# Fitting a minibinder to the outer-membrane lipoprotein carrier protein

We began with a minibinder of 70 residues, three helices and a trailing loop, for which no reliable placement on the target could be predicted. That target was the outer-membrane lipoprotein carrier protein from Pseudomonadota. Every structure and outcome here was computed, and nothing was measured in an assay.

The target sequence: MGMLARLGGLCALILLHSWLPAAAQAESIAQFDRFFEEVLTFKARFTQTIFDENLVPLEESSGQLRISRPGRFRWDYDPPVEQAIVADGERMWVYDIDLEQVTIRKLTDALGTSPAAVLSSGGNPKKNYRVKDLGQQGKIGWVSLHSKEETAIFSEIQLGFERGTLRLIQLLDDLGQITRIVLSDVKENIAIGAEWFAFEVPEGVDIIDEAG

The starting binder: SDKEKRRALMEFFKELFKNGIGFEDLKKAAKRARREGNEELYKLLSKIVRNAFDQGFGWGLYKSSDLLPS

Predicted starting complex, target first:
Amino acid sequence: MGMLARLGGLCALILLHSWLPAAAQAESIAQFDRFFEEVLTFKARFTQTIFDENLVPLEESSGQLRISRPGRFRWDYDPPVEQAIVADGERMWVYDIDLEQVTIRKLTDALGTSPAAVLSSGGNPKKNYRVKDLGQQGKIGWVSLHSKEETAIFSEIQLGFERGTLRLIQLLDDLGQITRIVLSDVKENIAIGAEWFAFEVPEGVDIIDEAG
Amino acid sequence: SDKEKRRALMEFFKELFKNGIGFEDLKKAAKRARREGNEELYKLLSKIVRNAFDQGFGWGLYKSSDLLPS
Repeated sequence: MGMLARLGGLCALILLHSWLPAAAQAESIAQFDRFFEEVLTFKARFTQTIFDENLVPLEESSGQLRISRPGRFRWDYDPPVEQAIVADGERMWVYDIDLEQVTIRKLTDALGTSPAAVLSSGGNPKKNYRVKDLGQQGKIGWVSLHSKEETAIFSEIQLGFERGTLRLIQLLDDLGQITRIVLSDVKENIAIGAEWFAFEVPEGVDIIDEAG
Repeated sequence: SDKEKRRALMEFFKELFKNGIGFEDLKKAAKRARREGNEELYKLLSKIVRNAFDQGFGWGLYKSSDLLPS
């Protein structure tokens, strides 16, 4: 009676402790949920690198990202790329400073081509995306998003969280191209002036209005 | 198809990069075409640049670098 009862108790404790590593996988999805439900403003530096299917770097850029939910964002690229992408919650402006051109789109039409539009959406992205907890790789907890729409350019978006903070974004397409965005100097839930999300087309700039 | 057009654009940009030609060179060519009154070439080059953004092909000029192990 005593030896079998003691072994049974010990086995139950061991099984409970062995099961605890599954909580780390849920932690990645918890960080994801916090980002979309509790982070209302977001400011960070970014470095963006595009790789081909053989992991050969094709392009590199950097800049500043600002988000204010719902649907407001601004990407300012550092020179020499000098481009700004601004969304006010309804429309998106892509301003190419060098070409003196602005392209105007409906924000909903831009979701397949702009990671900032996905990141800045209000509400739960699980409505429009299949979300999977990919677990941890090193210090980064990964979550993947697959669009429920078959026409999306990016077949998968991966978000990497470190200690509750979004640090990495990977965009994967169906041709094997990978865009990696590394975030630094992250600030959450700070005041960001509304003027950052308004765009006035400068004088003398060509307008390509695709918003209708 | 849109996927075939996207593949062609990706291969086109890969060839330009291999030859040291980046987005800034395409923008310079577009601006030159506009100055010279070649509206057709200006529109074409401008559309190529916009399509690169639409396809997730980023902005920036760089040459090959030692960024990732093969």

Each trial made mutations in the best binder so far, the current lead, and was judged against it.

## Trial 1: F17R + Y42F + L61V

The first trial changed binder F17 in helix 1, Y42 in helix 3 and L61 in the trailing loop. Without a settled pose, none of them had a contact we could name.

The combination was predicted to be helpful and became the current lead. R17 lay against target L58 and formed a salt bridge with target E59, while F42 rested on target Q101. V61 touched target P80 and made a backbone-to-backbone hydrogen bond with target E60. A positive charge beside an acidic strand plausibly helped locate the binder, though the three mutations could not be credited separately.

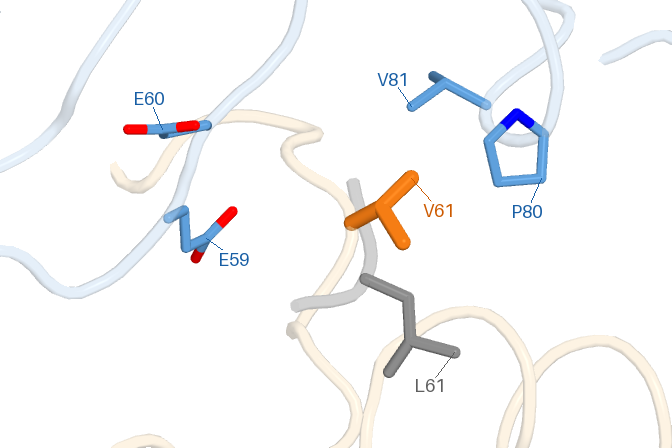
Binder L61V is shown near target E59, E60, P80 and V81, with the old side chain in gray, the new one in orange and the target's residues in blue. Only one of the repeated predictions is pictured each time, with dashes for its possible hydrogen bonds; the text goes by what most predictions agree on, which may be fewer bonds.

## Trial 2: K63Y

Binder K63, in the trailing loop, had formed a salt bridge with target E60. Here it became an uncharged, aromatic tyrosine.

This was a predicted gain, and it was carried forward. The binder shifted, bringing Y63 against target I153. In helix 1, K3 hydrogen-bonded to the backbone of target D174, and K14 reached target D52, although binder E11 came near the like charge of target E53. The benefit may have come as much from the new seating as from the ring itself.

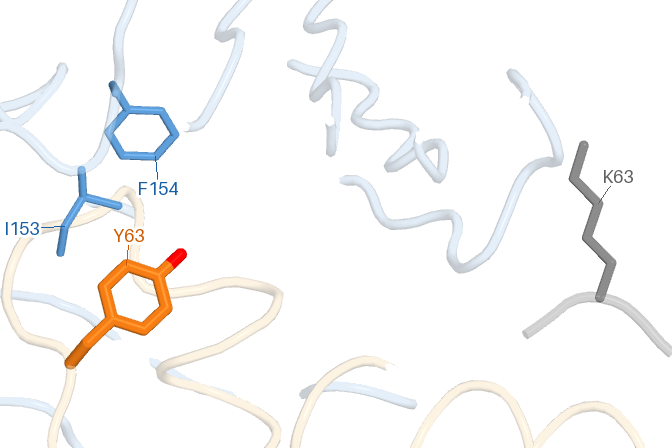
Binder K63Y is shown beside target I153 and F154, with the old binder overlaid on the new pose.

## Trial 3: G56A + G60H

Next, two binder glycines acquired side chains. G56, in helix 3, had only grazed target Q48, I50 and Q177, and G60, in the loop, had no lasting partner.

The pair was predicted to be helpful and joined the current lead. A56 merely brushed target I50 and E59, but H60 settled against target I153 and F154, its backbone hydrogen-bonding to target T113. The backbones of binder F57 and V61 gained hydrogen bonds to target Q48 and R105, respectively, while binder Y62 left that arginine. Covering a hydrophobic patch with a ring probably contributed, and replacing flexible glycines may also have steadied this stretch.

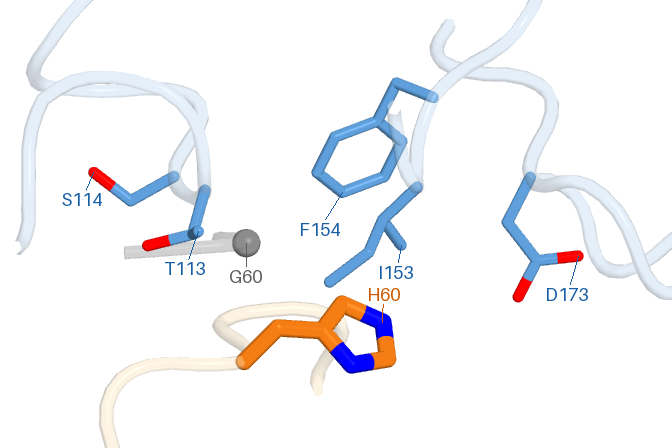
Binder G60H is shown with target T113, S114, I153, F154 and D173.

## Trial 4: F53D + Y63F

Binder F53, in helix 3, had nestled against target Y77, Q83 and I85. Binder Y63 by now rested on target R105. The first became an acid, and the second gave up its hydroxyl.

The result was a large predicted loss, so the current lead stayed. In a shifted pose, D53 hydrogen-bonded to target Q83 but sat near the negative charge of target D96, and F63 held no consistent contact. Putting a carboxylate on a largely hydrophobic surface, beside another acid, seemed the likeliest cost, although the loop mutation may have added to it.

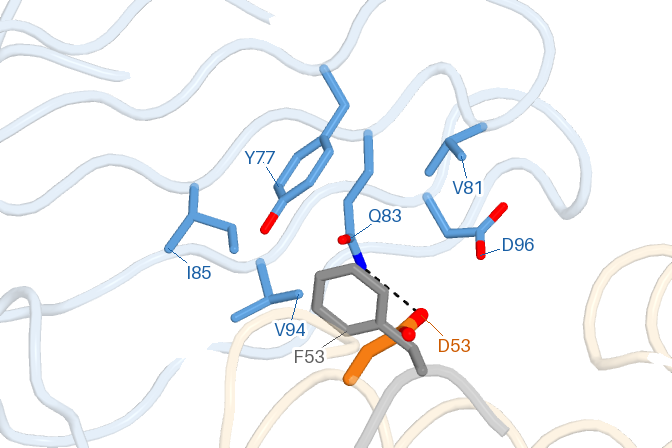
Binder F53D is shown among target Y77, V81, Q83, I85, V94 and D96.

## Trial 5: A30W + F42Q

In binder helix 2, A30 had touched target L99, and in helix 3, F42 had leaned on target Q101. This trial added a ring at one site and removed one at the other.

It was predicted to be very harmful and was dropped. The binder could no longer be placed with confidence, leaving no new contacts to read. Tryptophan may have been too bulky for the alanine's space, or glutamine a poor substitute for the phenyl ring.

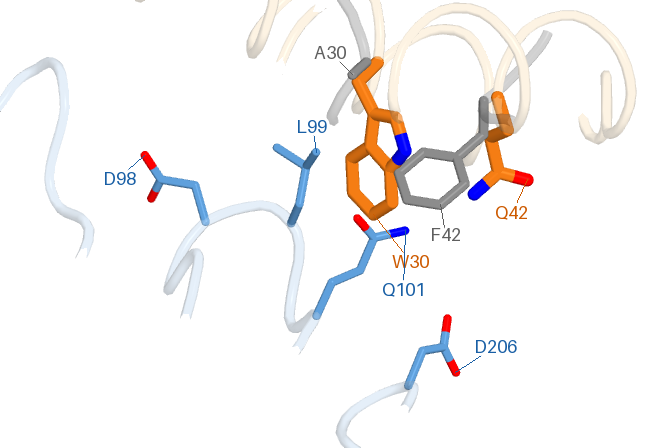
Binder A30W + F42Q is shown with target D98, L99, Q101 and D206.

## Trial 6: K14R + G22S

Binder K14, in helix 1, had lain against target D52 and formed salt bridges with both it and target E53. Binder G22, in the loop after that helix, had skimmed target E59.

These mutations were predicted to be harmless but brought no advantage, and the current lead was unchanged. R14 kept the bridge to target E53, and S22 found no regular partner. Elsewhere, binder R6 met target I153, while binder R50 lost its hydrogen bond to target Q101. With the positive charge preserved, the small exchanges apparently balanced out.

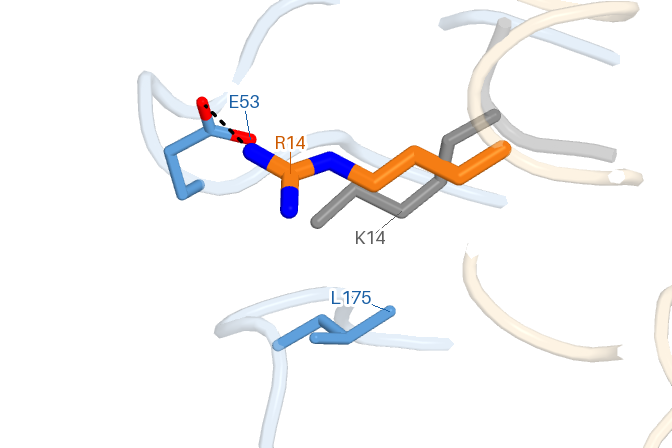
Binder K14R is shown near target E53 and L175, with the old binder overlaid on the new pose.

## Trial 7: K3R + A30S

Near the start of helix 1, binder K3 had stretched along target D174 and L175. It became arginine, while binder A30, against target L99, became serine.

Together they gave a predicted loss and were not kept. R3 hardly reached target D174, although S30 still touched target L99. Binder K14 also lost its packing and salt bridge with target D52. Arginine's broader tip may have fitted less well than lysine's, or the serine hydroxyl may have been ill suited to a leucine neighbour.

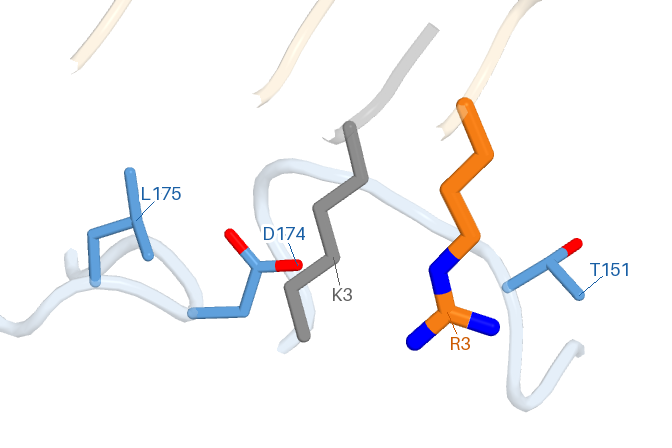
Binder K3R is shown with target T151, D174 and L175.

## Trial 8: K3H

The same binder lysine, the one on target D174 and L175, was now changed alone, to the shorter and mostly neutral histidine.

This was predicted to be harmful, and the lysine stayed. H3 had no stable contact, and the pose moved. Binder R7 formed a salt bridge with target D174 in place of binder R6, and binder K14 slipped off target D52. Because this mutation stood alone, it suggested that a slender, flexible lysine helped keep helix 1 in register.

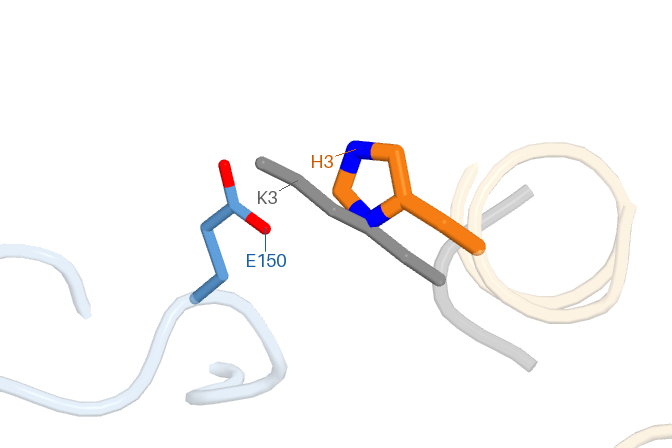
Binder K3H is shown near target E150, with the old binder overlaid on the new pose.

## Trial 9: Q55E + Y63E

Binder Q55, in helix 3, had made a backbone hydrogen bond to target Q177, and binder Y63 had rested on target R105. Both became glutamate.

A predicted loss followed, and neither was retained. E55 still hydrogen-bonded to target Q177 but lay near the acidic target D173. E63 made no lasting contact, even with the arginine. Binder F57 also lost its hold on target Q48 and S61. Charge repulsion and lost packing could each have played a part.

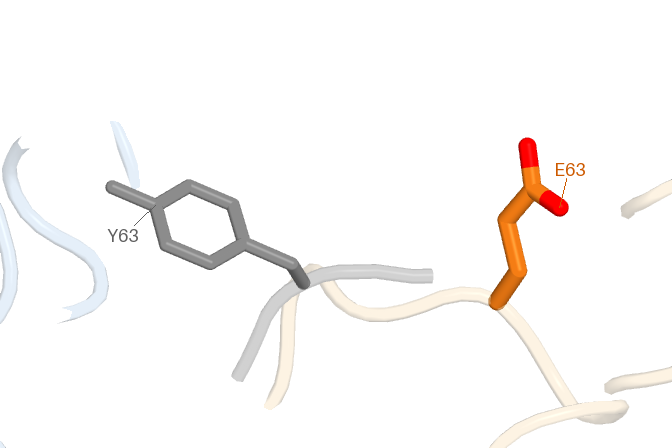
Binder Y63E is shown with the old binder overlaid on the new pose and no target residue near enough to draw.

## Trial 10: F53N + Q55L + Y62Q

This trial returned to binder F53, on target Y77, Q83 and I85, and binder Q55, bonded to target Q177. It also changed the loop's Y62, which had covered target V94 and T103.

The set was predicted to be harmful, leaving the current lead in place. N53 hydrogen-bonded to target Q83, L55 met target I153, and Q62 only brushed target E210. As the binder shifted, its K3 and R6 lost contacts with target D174. Trading two aromatic rings for amides probably surrendered more packing than the leucine restored.

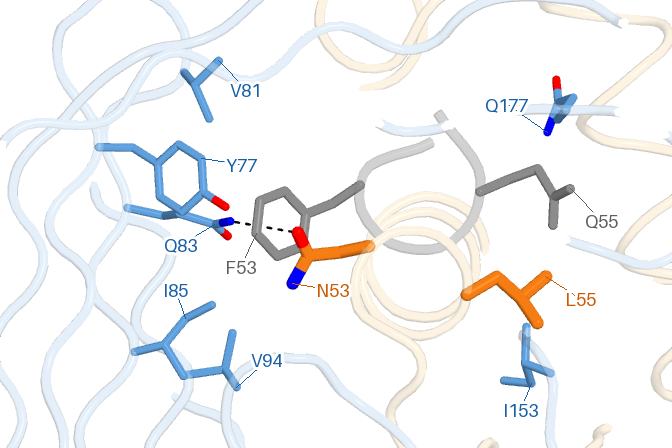
Binder F53N + Q55L is shown with target Y77, V81, Q83, I85, V94, I153 and Q177.

## Trial 11: R34M

Binder R34, in helix 2, had formed a salt bridge with target D206. Methionine offered a long side chain without the charge.

This single mutation produced a large predicted loss and was discarded. No dependable pose remained. The simplest inference was that the charge pair anchored helix 2, and that length alone could not replace it.

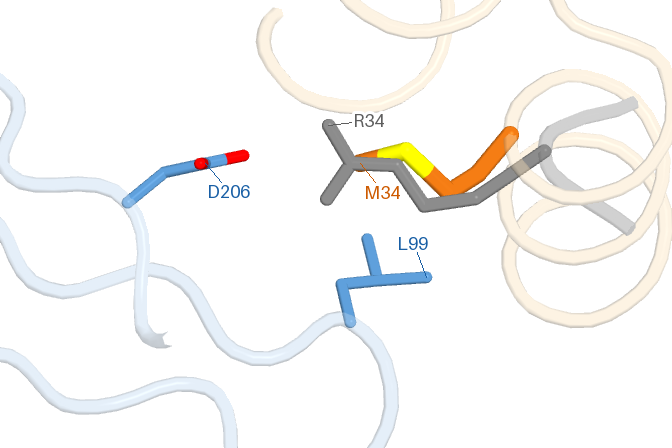
Binder R34M is shown near target L99 and D206, with the variant overlaid on the earlier design's pose.

## Trial 12: H60R + V61R + Y63F

All three positions lay in the binder's trailing loop. H60 had covered target I153 and F154, V61 had sat on target M92 and V94, and Y63 had touched target R105.

The trio was predicted to be harmful and was set aside. R60 kept the backbone hydrogen bond to target T113 but not the packing. R61 formed a salt bridge with target E210, yet pressed against the positive target R105, and F63 had no steady partner. The new bridge seemingly could not repay the lost hydrophobic contacts and the nearby like charge.

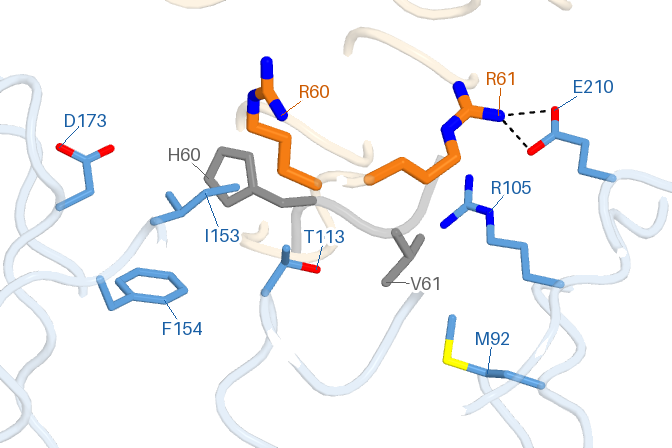
Binder H60R + V61R is shown with target M92, R105, T113, I153, F154, D173 and E210.

## Trial 13: A56I + Y63K

Binder A56, in helix 3, had been just within reach of target I50 and E59. It grew to isoleucine, while binder Y63, on target R105, returned to the original lysine.

This was a predicted gain, and the variant became the current lead. I56 packed against target E59, and K63 lay along target R105 despite their like charges. The backbone of binder F23 gained a hydrogen bond to target E59, though binder D66 approached the similarly charged target D209. Isoleucine may have filled space that alanine left open. The contacts did not reveal whether lysine helped, but the tyrosine appeared dispensable in this setting.

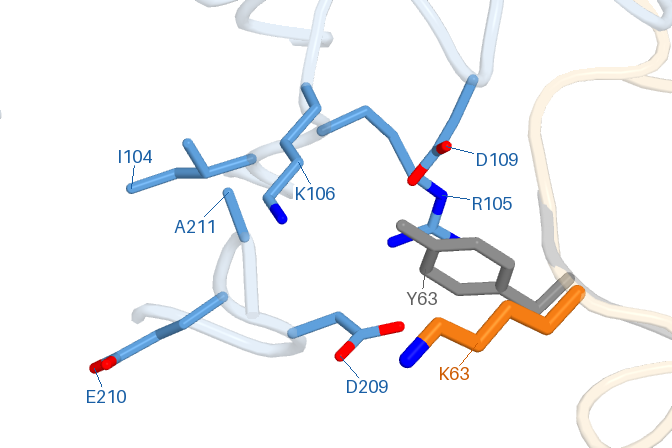
Binder Y63K is shown with target I104, R105, K106, D109, D209, E210 and A211.

## Trial 14: R6K + V49K

In helix 1, binder R6 had touched target I153 and formed a salt bridge with target D174. In helix 3, binder V49 had rested on target L99. Both became lysine.

The pair was predicted to be very harmful, and the current lead stood. The pose changed, with K6 hydrogen-bonding to the backbone of target T151 and K49 pairing with target D96, while binder K3 left target D174 and L175. Disturbing helix 1 and removing a hydrophobic contact likely outweighed the new salt bridge.

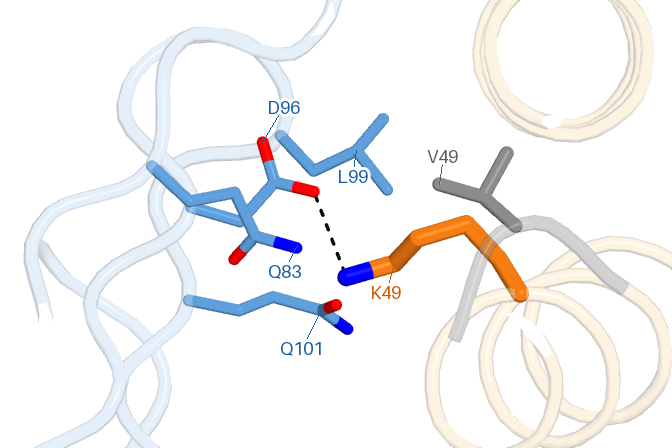
Binder V49K is shown with target Q83, D96, L99 and Q101.

## Trial 15: M10R + R34L

Binder M10, in helix 1, had lain against target Q177, and binder R34 had paired with target D206. The mutations added a charge to the first helix and took one from the second.

The predicted loss was large, and neither was adopted. The binder had no trustworthy placement. This echoed R34M, so losing the salt bridge may have been enough, and the effect of M10R remained unknown.

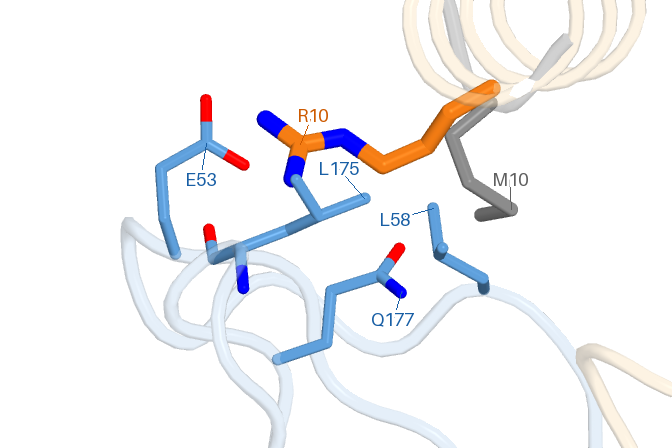
Binder M10R is shown near target E53, L58, L175 and Q177, with the variant overlaid on the earlier design's pose.

## The final design: F17R + Y42F + G56I + G60H + L61V

The best design overall came from trial 13, building on trials 1, 2 and 3, with position 63 back at lysine. It showed a large predicted gain over the start and a confidently modelled interface.

The final sequence: SDKEKRRALMEFFKELRKNGIGFEDLKKAAKRARREGNEELFKLLSKIVRNAFDQIFGWHVYKSSDLLPS

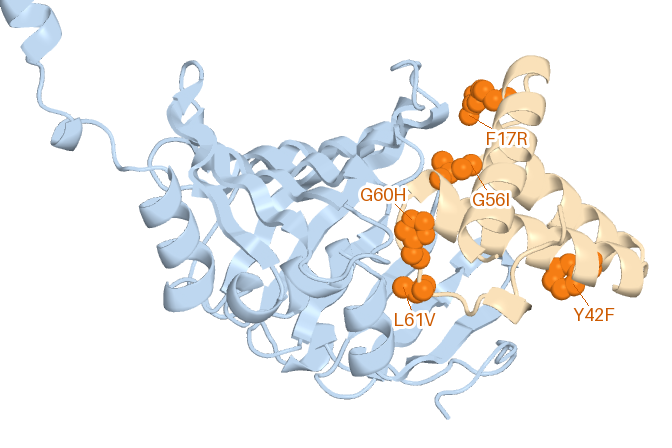
The whole final complex is shown with the target in pale blue, the binder in pale orange and the side chains that differ from the start as orange spheres.

## What this target wanted from a binder

The predictions favored an aromatic and hydrophobic centre, built from the end of helix 3 and the following loop. Binder F53 lay on target Y77, Q83, I85 and V94. Binder W59, never mutated, sat among target F73, W75, Y77, I85 and A116. Around them, the favored design had a ring at position 60 for target I153 and F154, a compact hydrophobic residue at 61 for target M92 and V94, and isoleucine at 56. Backbone hydrogen bonds from binder F57, H60 and V61 tied this stretch down.

Toward the acidic edges, the predictions favored positive side chains: binder R34 for target D206, R6 for target D174, K14 for target D52 and E53, R17 for target E59, and K27 for target D96 and D98. Single mutations most directly supported keeping binder R34 and K3. Small nonpolar residues at binder positions 30 and 49 faced target L99, with binder F42 on target Q101.

The predictions disfavored removing the charge at binder position 34. They also went against combinations that made position 53 polar, crowded or charged the contact with target L99, or put like charges beside target D96 or D173. A new salt bridge was generally a poor predicted trade for established hydrophobic packing.